An arginine on one of the target's helices gives this site its character: a long, positively charged side chain at the edge of a greasy patch, able to pair with an acid and to hydrogen-bond with a backbone. The target was a globin domain-containing protein from Caenorhabditis, and the binder was a helical minibinder of 68 residues. Structures and outcomes alike were computed by a prediction model, and none has been tested at the bench.

Target sequence: MGIILAYFRRPKLDVERIRTVWMEHINGNDDYFQEVIRRICKRNEGIRCAMLTQNAQHAESVAEEDFVLSNIADRISQFFHQLIEDDVLMNTVELKKSCYDLGRQHAAYSKKQFKISFWEEFTLTMMDVLEQNYPQTTKEEQKAWLHFQRFINENMLDGYLDALSYNNK

Starting binder sequence: SRPAELRALVVEALRRRGMDDDSARAAASRDESAVVALAIDFVFGVDDDELDDEDRELRERLRAALRS

Co-folded model of the target and the binder:
């Protein structure tokens, strides 16, 4: 019995509300994921260390660390931009594949650096930022955004587990 | 954070959404990541017009537990 499916009926992705959140409220700008990364790294040192280690071996100053974290936020923003502003969001097969492939990439990380629980911390922070910094967002739009992130996480998990199974062979 | 407090709040949230006590306790006994996901779903995934004053108080307690 899945975490969200057993208790809440899983709706189809609400493409129109997802686009409204991204295009009209967040306005496609980088501030949203910059704030998400800033908050999650402040709250969870393990996530901060994992991001810095995986993306720069020798961040030697605070300015270099901030640059690495800002670049990570930009890459995440570009991923969401591609999913939402391209025909990918309307094509379930391509959408699932993009999320699945991202999950496979996470299997290459050391288990000492990466934990699956990081994805739920990321989801929490995404919803906190949306609620607190984008108050024009309706409850229906918040639910659509949450369901979108759940869809992403579920398909990433499939890719992650498949990659781990292959690597153990 | 406070794993036992979060689990107890999640049990109460599931029961208020209509899950029987044994099922709610079983769901809240899963790994911490699964329990956090259920808490997030209650806080952000339930319509405001489905919540009474006790549900809203529970939502705020869940927010605090998630952020501790």
């Amino acid at each position: 019995m899945g975490i969200i499916l057993a208790y809440f009926r899983r709706p189809k992705l609400d493409v129109e509300r997802i686009r409204t959140v991204w295009m009209e409220h967040i306005n496609g700008n980088d501030d949203y994921f910059q704030e998400v990364i800033r908050r999650i790294c402040k709250r969870n040192e393990g996530i901060r260390c994992a991001m810095l280690t995986q993306n720069a071996q020798h961040a030697e100053s605070v300015a270099e660390e901030d640059f690495v974290l800002s670049n990570i936020a930009d890459r995440i923003s570009q991923f969401f931009h591609q999913l939402i502003e391209d025909d990918v969001l309307m094509n379930t097969v391509e959408l699932k594949k993009s999320c699945y492939d991202l999950g496979r990439q996470h299997a290459a990380y050391s288990k000492k650096q990466f934990k699956i629980s990081f994805w739920e911390e990321f989801t929490l922070t995404m919803m906190d930022v949306l609620e607190q910094n984008y108050p024009q967002t309706t409850k229906e739009e918040q639910k659509a955004w949450l369901h979108f992130q759940r869809f992403i996480n579920e398909n990433m998990l499939d890719g992650y587990l498949d990659a781990l199974s292959y690597n153990n062979k | 954070s406070r794993p036992a407090e979060l689990r107890a709040l999640v049990v109460e949230a599931l029961r208020r959404r209509g899950m029987d006590d044994d099922s709610a306790r079983a769901a809240a006994s899963r790994d911490e990541s699964a329990v956090v996901a259920l808490a997030i779903d209650f806080v952000f995934g339930v319509d405001d017009d489905e919540l009474d004053d006790e549900d809203r108080e529970l939502r705020e307690r869940l927010r605090a537990a998630l952020r501790s």

The arginine is target Arg150. In the starting design, binder Asp41 formed a salt bridge with it and the backbone of binder Ala37 hydrogen-bonded to it. Both lie on helix 3 of the binder, the central contact helix, along with Ile40, which packed on target Leu124, and Phe44, which covered target Met127, Asp128 and Glu131. Helix 4 brought arginines to the target's acids: Arg63 to Glu131 and Arg67 to Asp128. Helix 1 reached target Tyr7 through Arg17.

## Variant 1: glutamine in place of Arg17

Arg17 sat on helix 1 of the binder. It packed on target Tyr7 and hydrogen-bonded to it, with its backbone making a further hydrogen bond to the same residue. The substitution kept a polar side chain but removed the charge.

A large predicted gain followed, and glutamine was carried forward. Gln17 gave up the Tyr7 contacts and only grazed target Met1, Gly2, Ile3 and Ile4, while binder Ile40 now also packed on target Leu146. An uncharged side chain probably sits more easily beside the two isoleucines, although such light contacts do not account for the size of the gain.

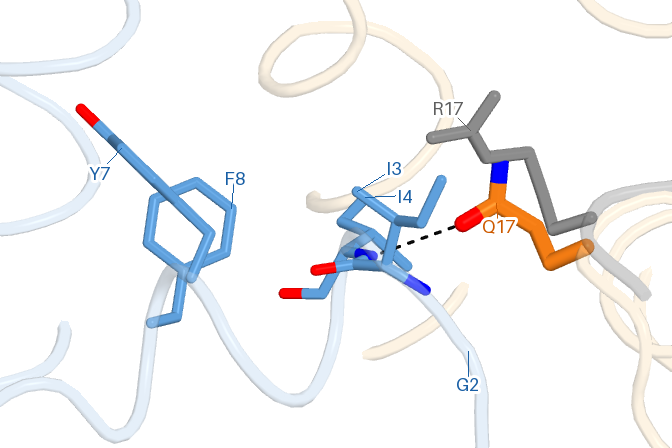
Glutamine in place of binder Arg17, with the old side chain gray, the new one orange, and target Gly2, Ile3, Ile4, Tyr7 and Phe8 blue. Throughout, dashed lines are the polar contacts of just the one model drawn; some don't hold up in repeat predictions, and the text doesn't count them.

## Variant 2: phenylalanine in place of Ile40

Ile40, in the middle of helix 3, packed on target Thr123, Leu124 and Leu146. Phenylalanine is also hydrophobic, but it is larger, flat and aromatic.

The modelled interface deteriorated severely, and the incumbent stayed as it was. The model could not settle on a placement for the binder, so there were no new contacts to read. The likeliest reason is size: a pocket filled by isoleucine may have no room for an aromatic ring.

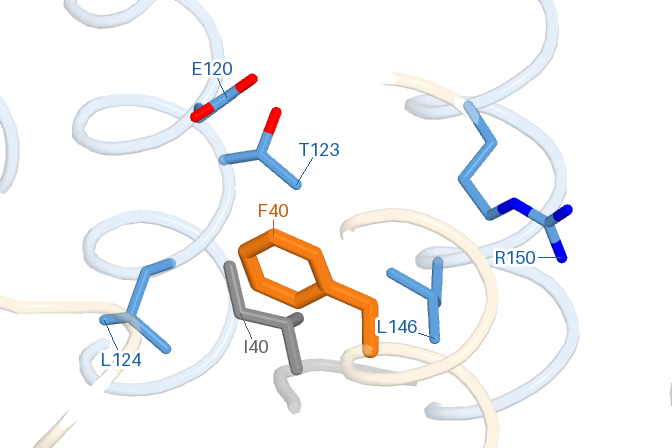
Phenylalanine in place of binder Ile40, with target Glu120, Thr123, Leu124, Leu146 and Arg150 drawn.

## Variant 3: leucine in place of Phe42

Phe42 lay on helix 3 and made only a glancing contact with target Ile4. Leucine kept the position hydrophobic while removing the aromatic ring.

This was predicted to be strongly damaging, and Phe42 was retained. Leu42 made no lasting contact with the target, and Ile40 lost its packing on Leu146. The smaller side chain may simply have fallen short of Ile4, but so slight a contact cannot explain so large a loss.

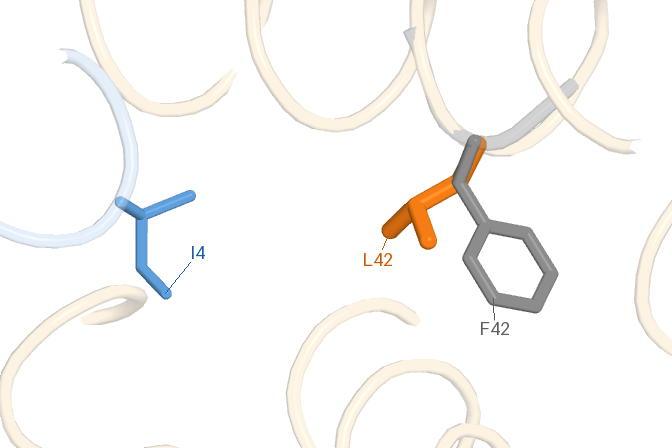
Leucine in place of binder Phe42, with target Ile4 drawn.

## Variant 4: threonine in place of Val46

Val46, in the loop after helix 3, packed on target Ile4. Threonine has nearly the same shape as valine but carries a hydroxyl group.

Predicted affinity was far lower, and the incumbent was unchanged. Thr46 packed on target Ile3 instead of Ile4. Elsewhere, Ile40 came away from Leu146, Asp41 no longer packed on Phe8, and the backbone of Phe44 lost a hydrogen bond to target Lys139. A hydroxyl group is a poorer match than a methyl for a greasy isoleucine surface, which may be where the trouble began.

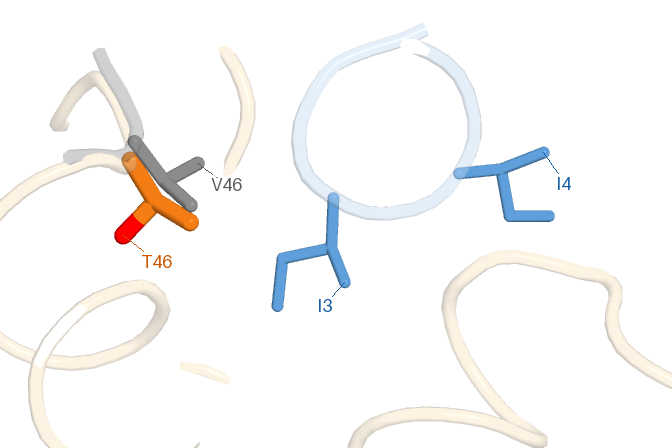
Threonine in place of binder Val46, with target Ile3 and Ile4 drawn.

## Variant 5: histidine in place of Arg67

Arg67, near the end of helix 4, formed a salt bridge with target Asp128. Histidine is shorter and often uncharged, though it can still hydrogen-bond.

The substitution was predicted to be advantageous by a clear margin, and histidine joined Gln17 in the incumbent. His67 kept hold of Asp128, now through a hydrogen bond. The acid evidently did not need a full arginine opposite it in the model, but the contacts do not show why histidine came out ahead.

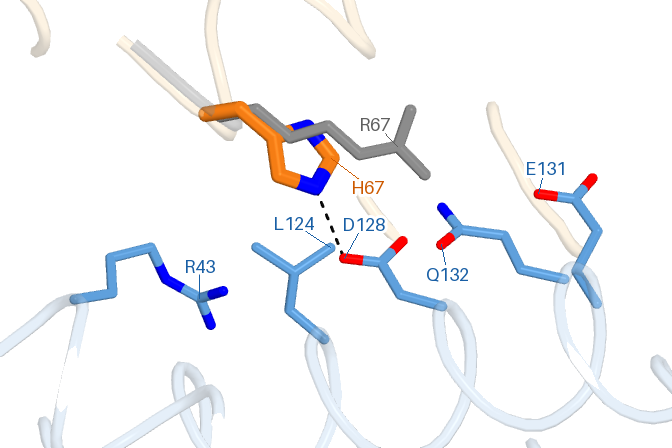
Histidine in place of binder Arg67, with target Arg43, Leu124, Asp128, Glu131 and Gln132 drawn.

## Variant 6: phenylalanine in place of Ala37

Ala37 faced the target from helix 3, one turn before Asp41. Its small side chain packed on target Glu120, and its backbone hydrogen-bonded to target Arg150. Phenylalanine offered far more hydrophobic surface.

A heavy predicted loss resulted, and Ala37 stayed. No reliable placement of the binder emerged, so the new side chain's contacts are unknown. A bulky ring where a methyl group had fitted probably held the helix too far from the target.

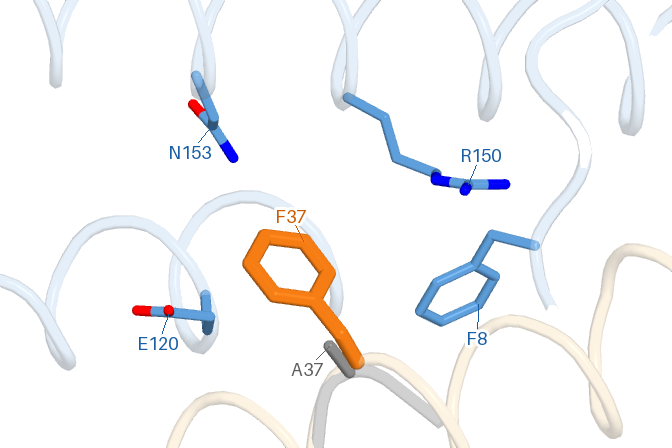
Phenylalanine in place of binder Ala37, with target Phe8, Glu120, Arg150 and Asn153 drawn.

## Variant 7: proline in place of Ala37

The same alanine, with the same contacts to target Glu120 and Arg150, was exchanged for proline. This side chain is still fairly small, but it is locked into the backbone.

The modelled interface was again much worse, and the incumbent held. Pro37 kept both the packing on Glu120 and the backbone hydrogen bond to Arg150. Phe42 even gained packing on target Ile3, while Ile40 lost Thr123 and Leu146. Since the local contacts survived, the likelier cause is proline's poor fit within a helix.

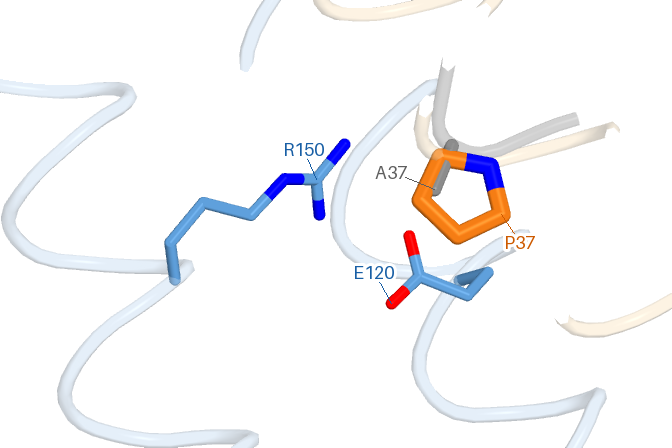
Proline in place of binder Ala37, with target Glu120 and Arg150 drawn.

## Variant 8: leucine in place of Val36

Val36, next to Ala37 on helix 3, just brushed target Glu120. Leucine is also aliphatic and is one carbon longer.

Here the model returned a plain predicted gain, and leucine was carried forward with Gln17 and His67. Leu36 packed properly on Glu120. Nearby, Glu32 now packed on target Ser117, though it also came close to the like-charged Glu121, and the side chain of Ser33 hydrogen-bonded to the backbone of Ser117. Ile40 lost Thr123. The extra length probably let the side chain cover the carbon portion of Glu120.

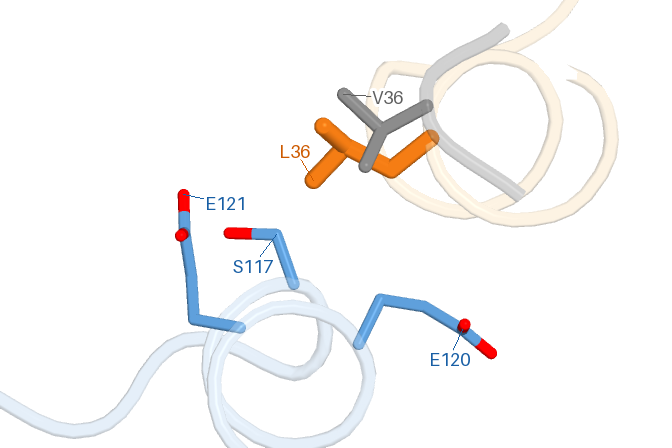
Leucine in place of binder Val36, with target Ser117, Glu120 and Glu121 drawn.

## Variant 9: lysine in place of Leu14

Leu14, on helix 1, lightly touched target Leu5. Lysine replaced a greasy side chain with a long, charged one.

Predicted affinity fell sharply, and the substitution was dropped. Lys14 had no lasting contact with the target. Gln17 and Asp41 both stopped packing on target Ile4, and Ile40 came off Leu146. A positive charge gains nothing from a leucine neighbor, so lysine was probably unwelcome there.

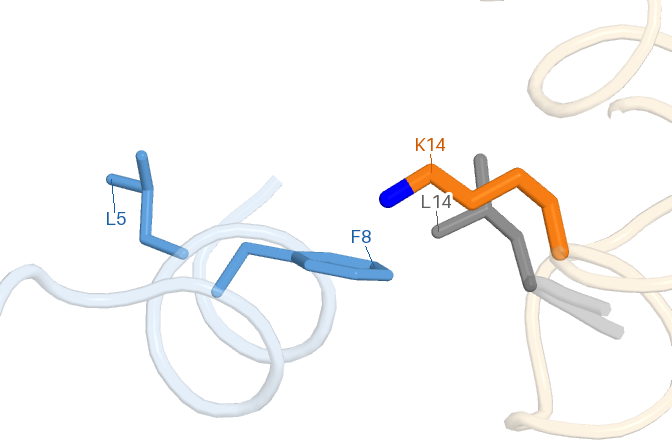
Lysine in place of binder Leu14, with target Leu5 and Phe8 drawn.

## Variant 10: histidine in place of Glu32

Glu32, at the start of the helix 3 contact surface, packed on target Ser117 and sat near target Glu121, an acid beside an acid. Histidine removed that negative charge.

The substitution was predicted to be severely damaging, and Glu32 remained. The model found no dependable placement, which left no contacts to compare. Relief of the like-charge pairing did not rescue the design, and the contacts offer no explanation.

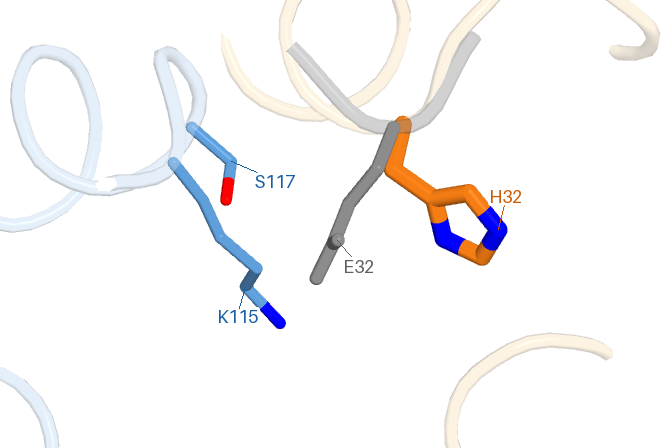
Histidine in place of binder Glu32, with the variant laid onto the earlier design's pose and target Lys115 and Ser117 drawn.

## Variant 11: leucine in place of Asp47

Asp47, in the loop after helix 3, formed a salt bridge with target Lys143 while lying close to the like-charged Glu140. Leucine removed the charge and added hydrophobic bulk.

A large predicted loss came back, and the incumbent did not change. The binder's position was too uncertain for any contact to be assigned to Leu47. Leucine cannot pair with a lysine, so the lost salt bridge is a reasonable suspect.

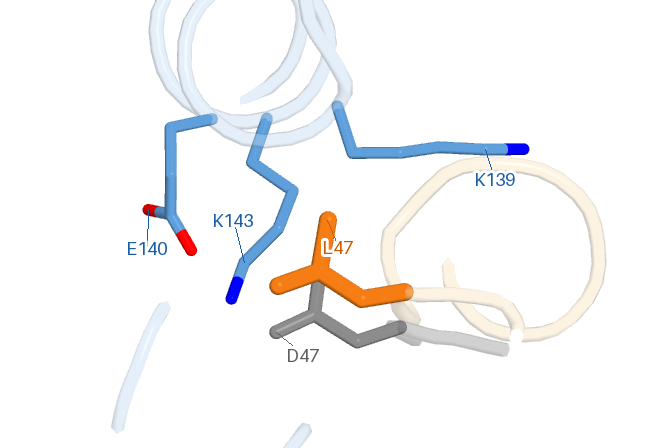
Leucine in place of binder Asp47, with the variant laid onto the earlier design's pose and target Lys139, Glu140 and Lys143 drawn.

## Variant 12: proline in place of Asp31

Asp31 sat in the loop leading into helix 3 and had no lasting contact with the target. Proline removed its charge and stiffened the backbone.

Despite that distance from the target, the modelled interface deteriorated greatly, and Asp31 was kept. No trustworthy arrangement of the complex was found. With no direct contact before and none readable afterward, the interface does not explain the loss.

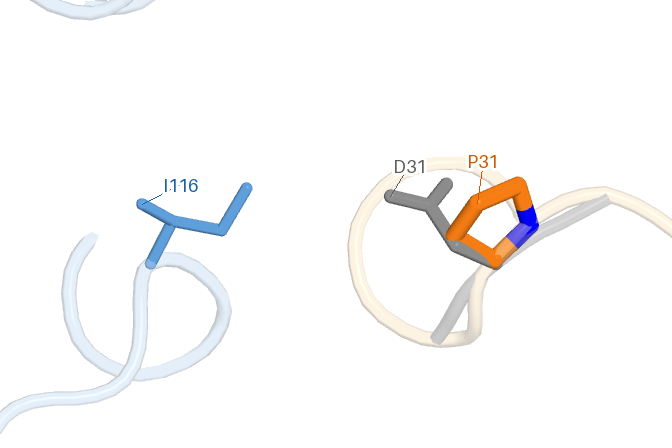
Proline in place of binder Asp31, with the variant laid onto the earlier design's pose and target Ile116 drawn.

## Variant 13: phenylalanine in place of Ile40

This substitution had been made earlier, but now the incumbent also carried His67 and Leu36. In this setting Ile40 packed on target Glu120, Leu124 and Leu146.

The prediction was once more a severe loss, and isoleucine stayed. As before, the model reached no settled placement. The altered surroundings had not made the ring acceptable, which is consistent with a pocket too tight for it.

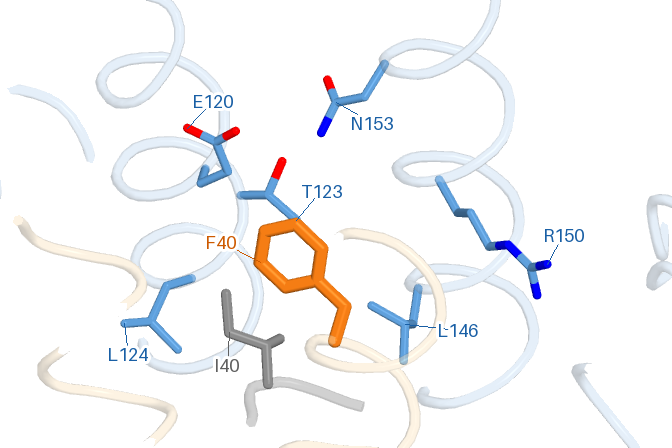
Phenylalanine in place of binder Ile40, with target Glu120, Thr123, Leu124, Leu146, Arg150 and Asn153 drawn.

## Variant 14: lysine in place of Leu36

Leu36, now part of the incumbent, packed on target Glu120. Lysine introduced a positive charge close to two target acids, Glu120 and Glu121.

It was predicted to be far worse, and leucine was retained. Lys36 did form a salt bridge with Glu121, but binder Arg2 lost its own salt bridge to that residue. Glu32 moved off Ser117, while Ser33 packed there and His67 packed on Leu124. The new charge pair seems to have replaced an old one, at the cost of leucine's packing.

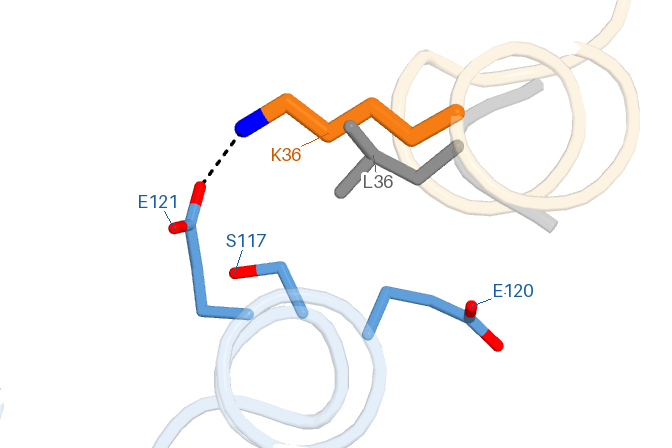
Lysine in place of binder Leu36, with target Ser117, Glu120 and Glu121 drawn.

## Variant 15: leucine in place of Ile40

Ile40 still packed on target Glu120, Leu124 and Leu146. Leucine has the same number of carbons and is just as greasy, but it branches farther along the chain.

This brought a predicted loss, plain but not among the largest, and the incumbent stood. Leu40 packed on Thr123 and Leu124, without Glu120 or Leu146. Arg30 and Leu38 gained contacts with target Tyr7, while Ala37 left Glu120 and Asp41 left Ile4 and Phe8. Shape, rather than greasiness, probably made the difference.

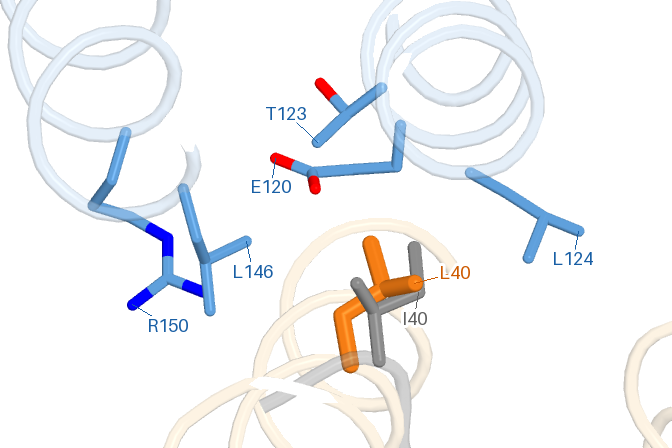
Leucine in place of binder Ile40, with target Glu120, Thr123, Leu124, Leu146 and Arg150 drawn.

## Variant 16: tryptophan in place of Ala37

Ala37 kept its packing on target Glu120 and its backbone hydrogen bond to Arg150. Tryptophan is the largest side chain available.

Predicted affinity dropped heavily, and alanine stayed. Trp37 packed on Glu120, Arg150 and Glu154, but the backbone hydrogen bond disappeared. Gln17, Met19 and Arg30 picked up contacts with Ile3, Phe8 and Tyr7, whereas Ile40 lost Leu146 and Asp41 lost Ile4 and Phe8. The bulky side chain found its own partners, apparently by displacing better-fitted neighbors.

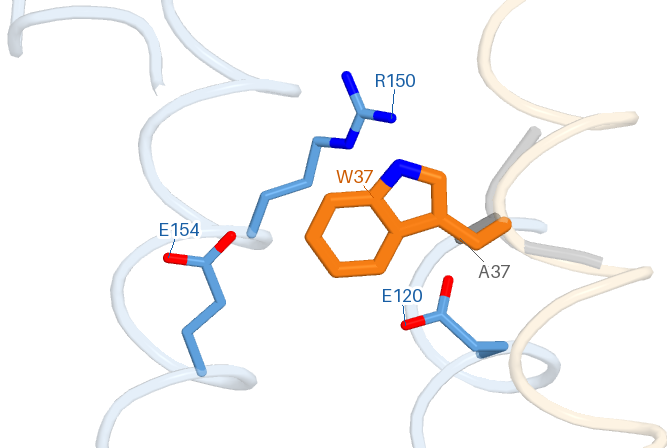
Tryptophan in place of binder Ala37, with target Glu120, Arg150 and Glu154 drawn.

## Variant 17: glutamic acid in place of Asp31

Asp31 still made no lasting contact with the target from its loop. Glutamic acid preserved the charge and added one carbon.

Even this mild exchange was predicted to be strongly damaging, and Asp31 remained. Glu31 did not touch the target either. Leu14 gained packing on Ile4, but Ser33 lost its hydrogen bond to Ser117, Ile40 lost Leu146, and Val46 lost Ile4. Those losses fit a poorer interface, though how one extra carbon caused them is unclear.

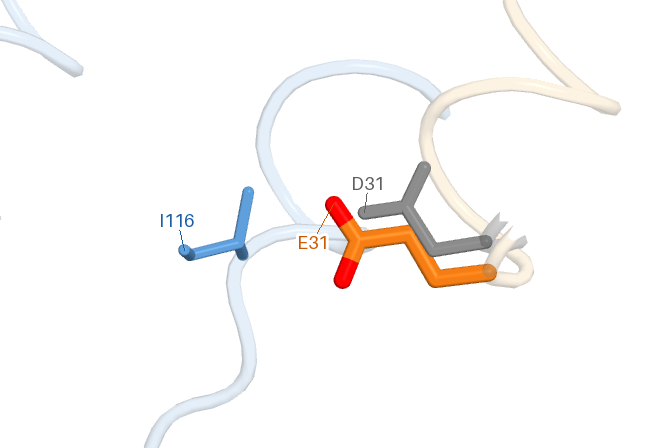
Glutamic acid in place of binder Asp31, with target Ile116 drawn.

## Variant 18: tyrosine in place of Ala37

Ala37 again offered its packing on target Glu120 and its backbone hydrogen bond to Arg150. Tyrosine combined an aromatic ring with a hydroxyl group.

The modelled interface collapsed, and the incumbent was left unchanged. No placement could be trusted, so any contact made by the hydroxyl is unknown. Bulk is again the simplest explanation, as it was for the other aromatic side chains at this position.

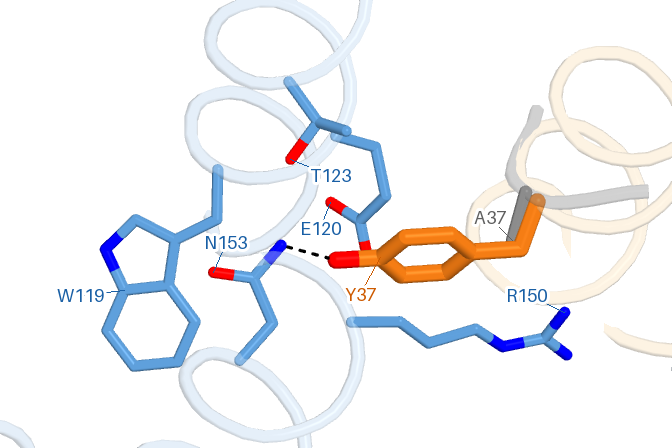
Tyrosine in place of binder Ala37, with target Trp119, Glu120, Thr123, Arg150 and Asn153 drawn.

## The overall best and what this target wants

The best design was the incumbent set by variant 8, carrying glutamine in place of Arg17, histidine in place of Arg67 and leucine in place of Val36. Its predicted affinity was far higher than that of the starting design.

Final binder sequence: SRPAELRALVVEALRRQGMDDDSARAAASRDESAVLALAIDFVFGVDDDELDDEDRELRERLRAALHS

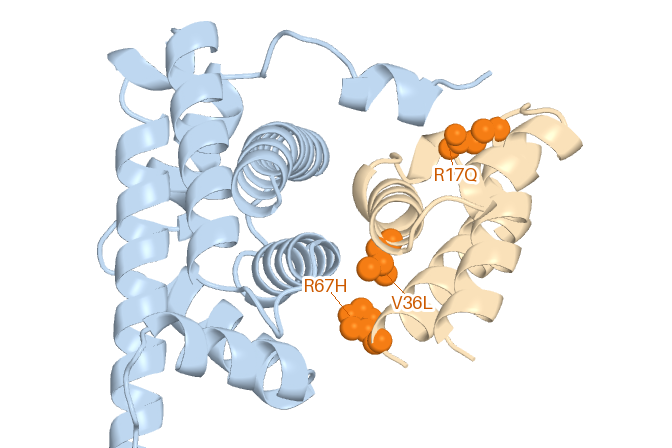
The whole final complex, with the target pale blue, the binder pale orange, and the side chains that differ from the start shown as orange spheres.

The predictions favored a closely fitted helix 3. Position 37 called for alanine beside target Glu120 and Arg150: three aromatic side chains and proline were all heavily penalized. Position 40 called for isoleucine against Leu124 and Leu146, with leucine worse and phenylalanine much worse. At position 36, leucine over Glu120 was preferred to valine or lysine, even though lysine found an acid to pair with.

Around that core, the predictions favored hydrophobic side chains near the target's Ile4 and Leu5: Val46, Phe42 and Leu14 each outperformed the one replacement tried. Uncharged glutamine was preferred to arginine at position 17. For the polar rim, they favored Asp47 opposite Lys143 and histidine over arginine opposite Asp128. Asp41 and Phe44 made prominent contacts with Arg150 and the Met127 region, but neither was varied, so their importance remains an inference.

The advice is therefore to avoid bulk at positions 37 and 40, and to avoid charge at 14 and 36. Glu32 and Asp31 are best left alone as well, although the contacts do not reveal why.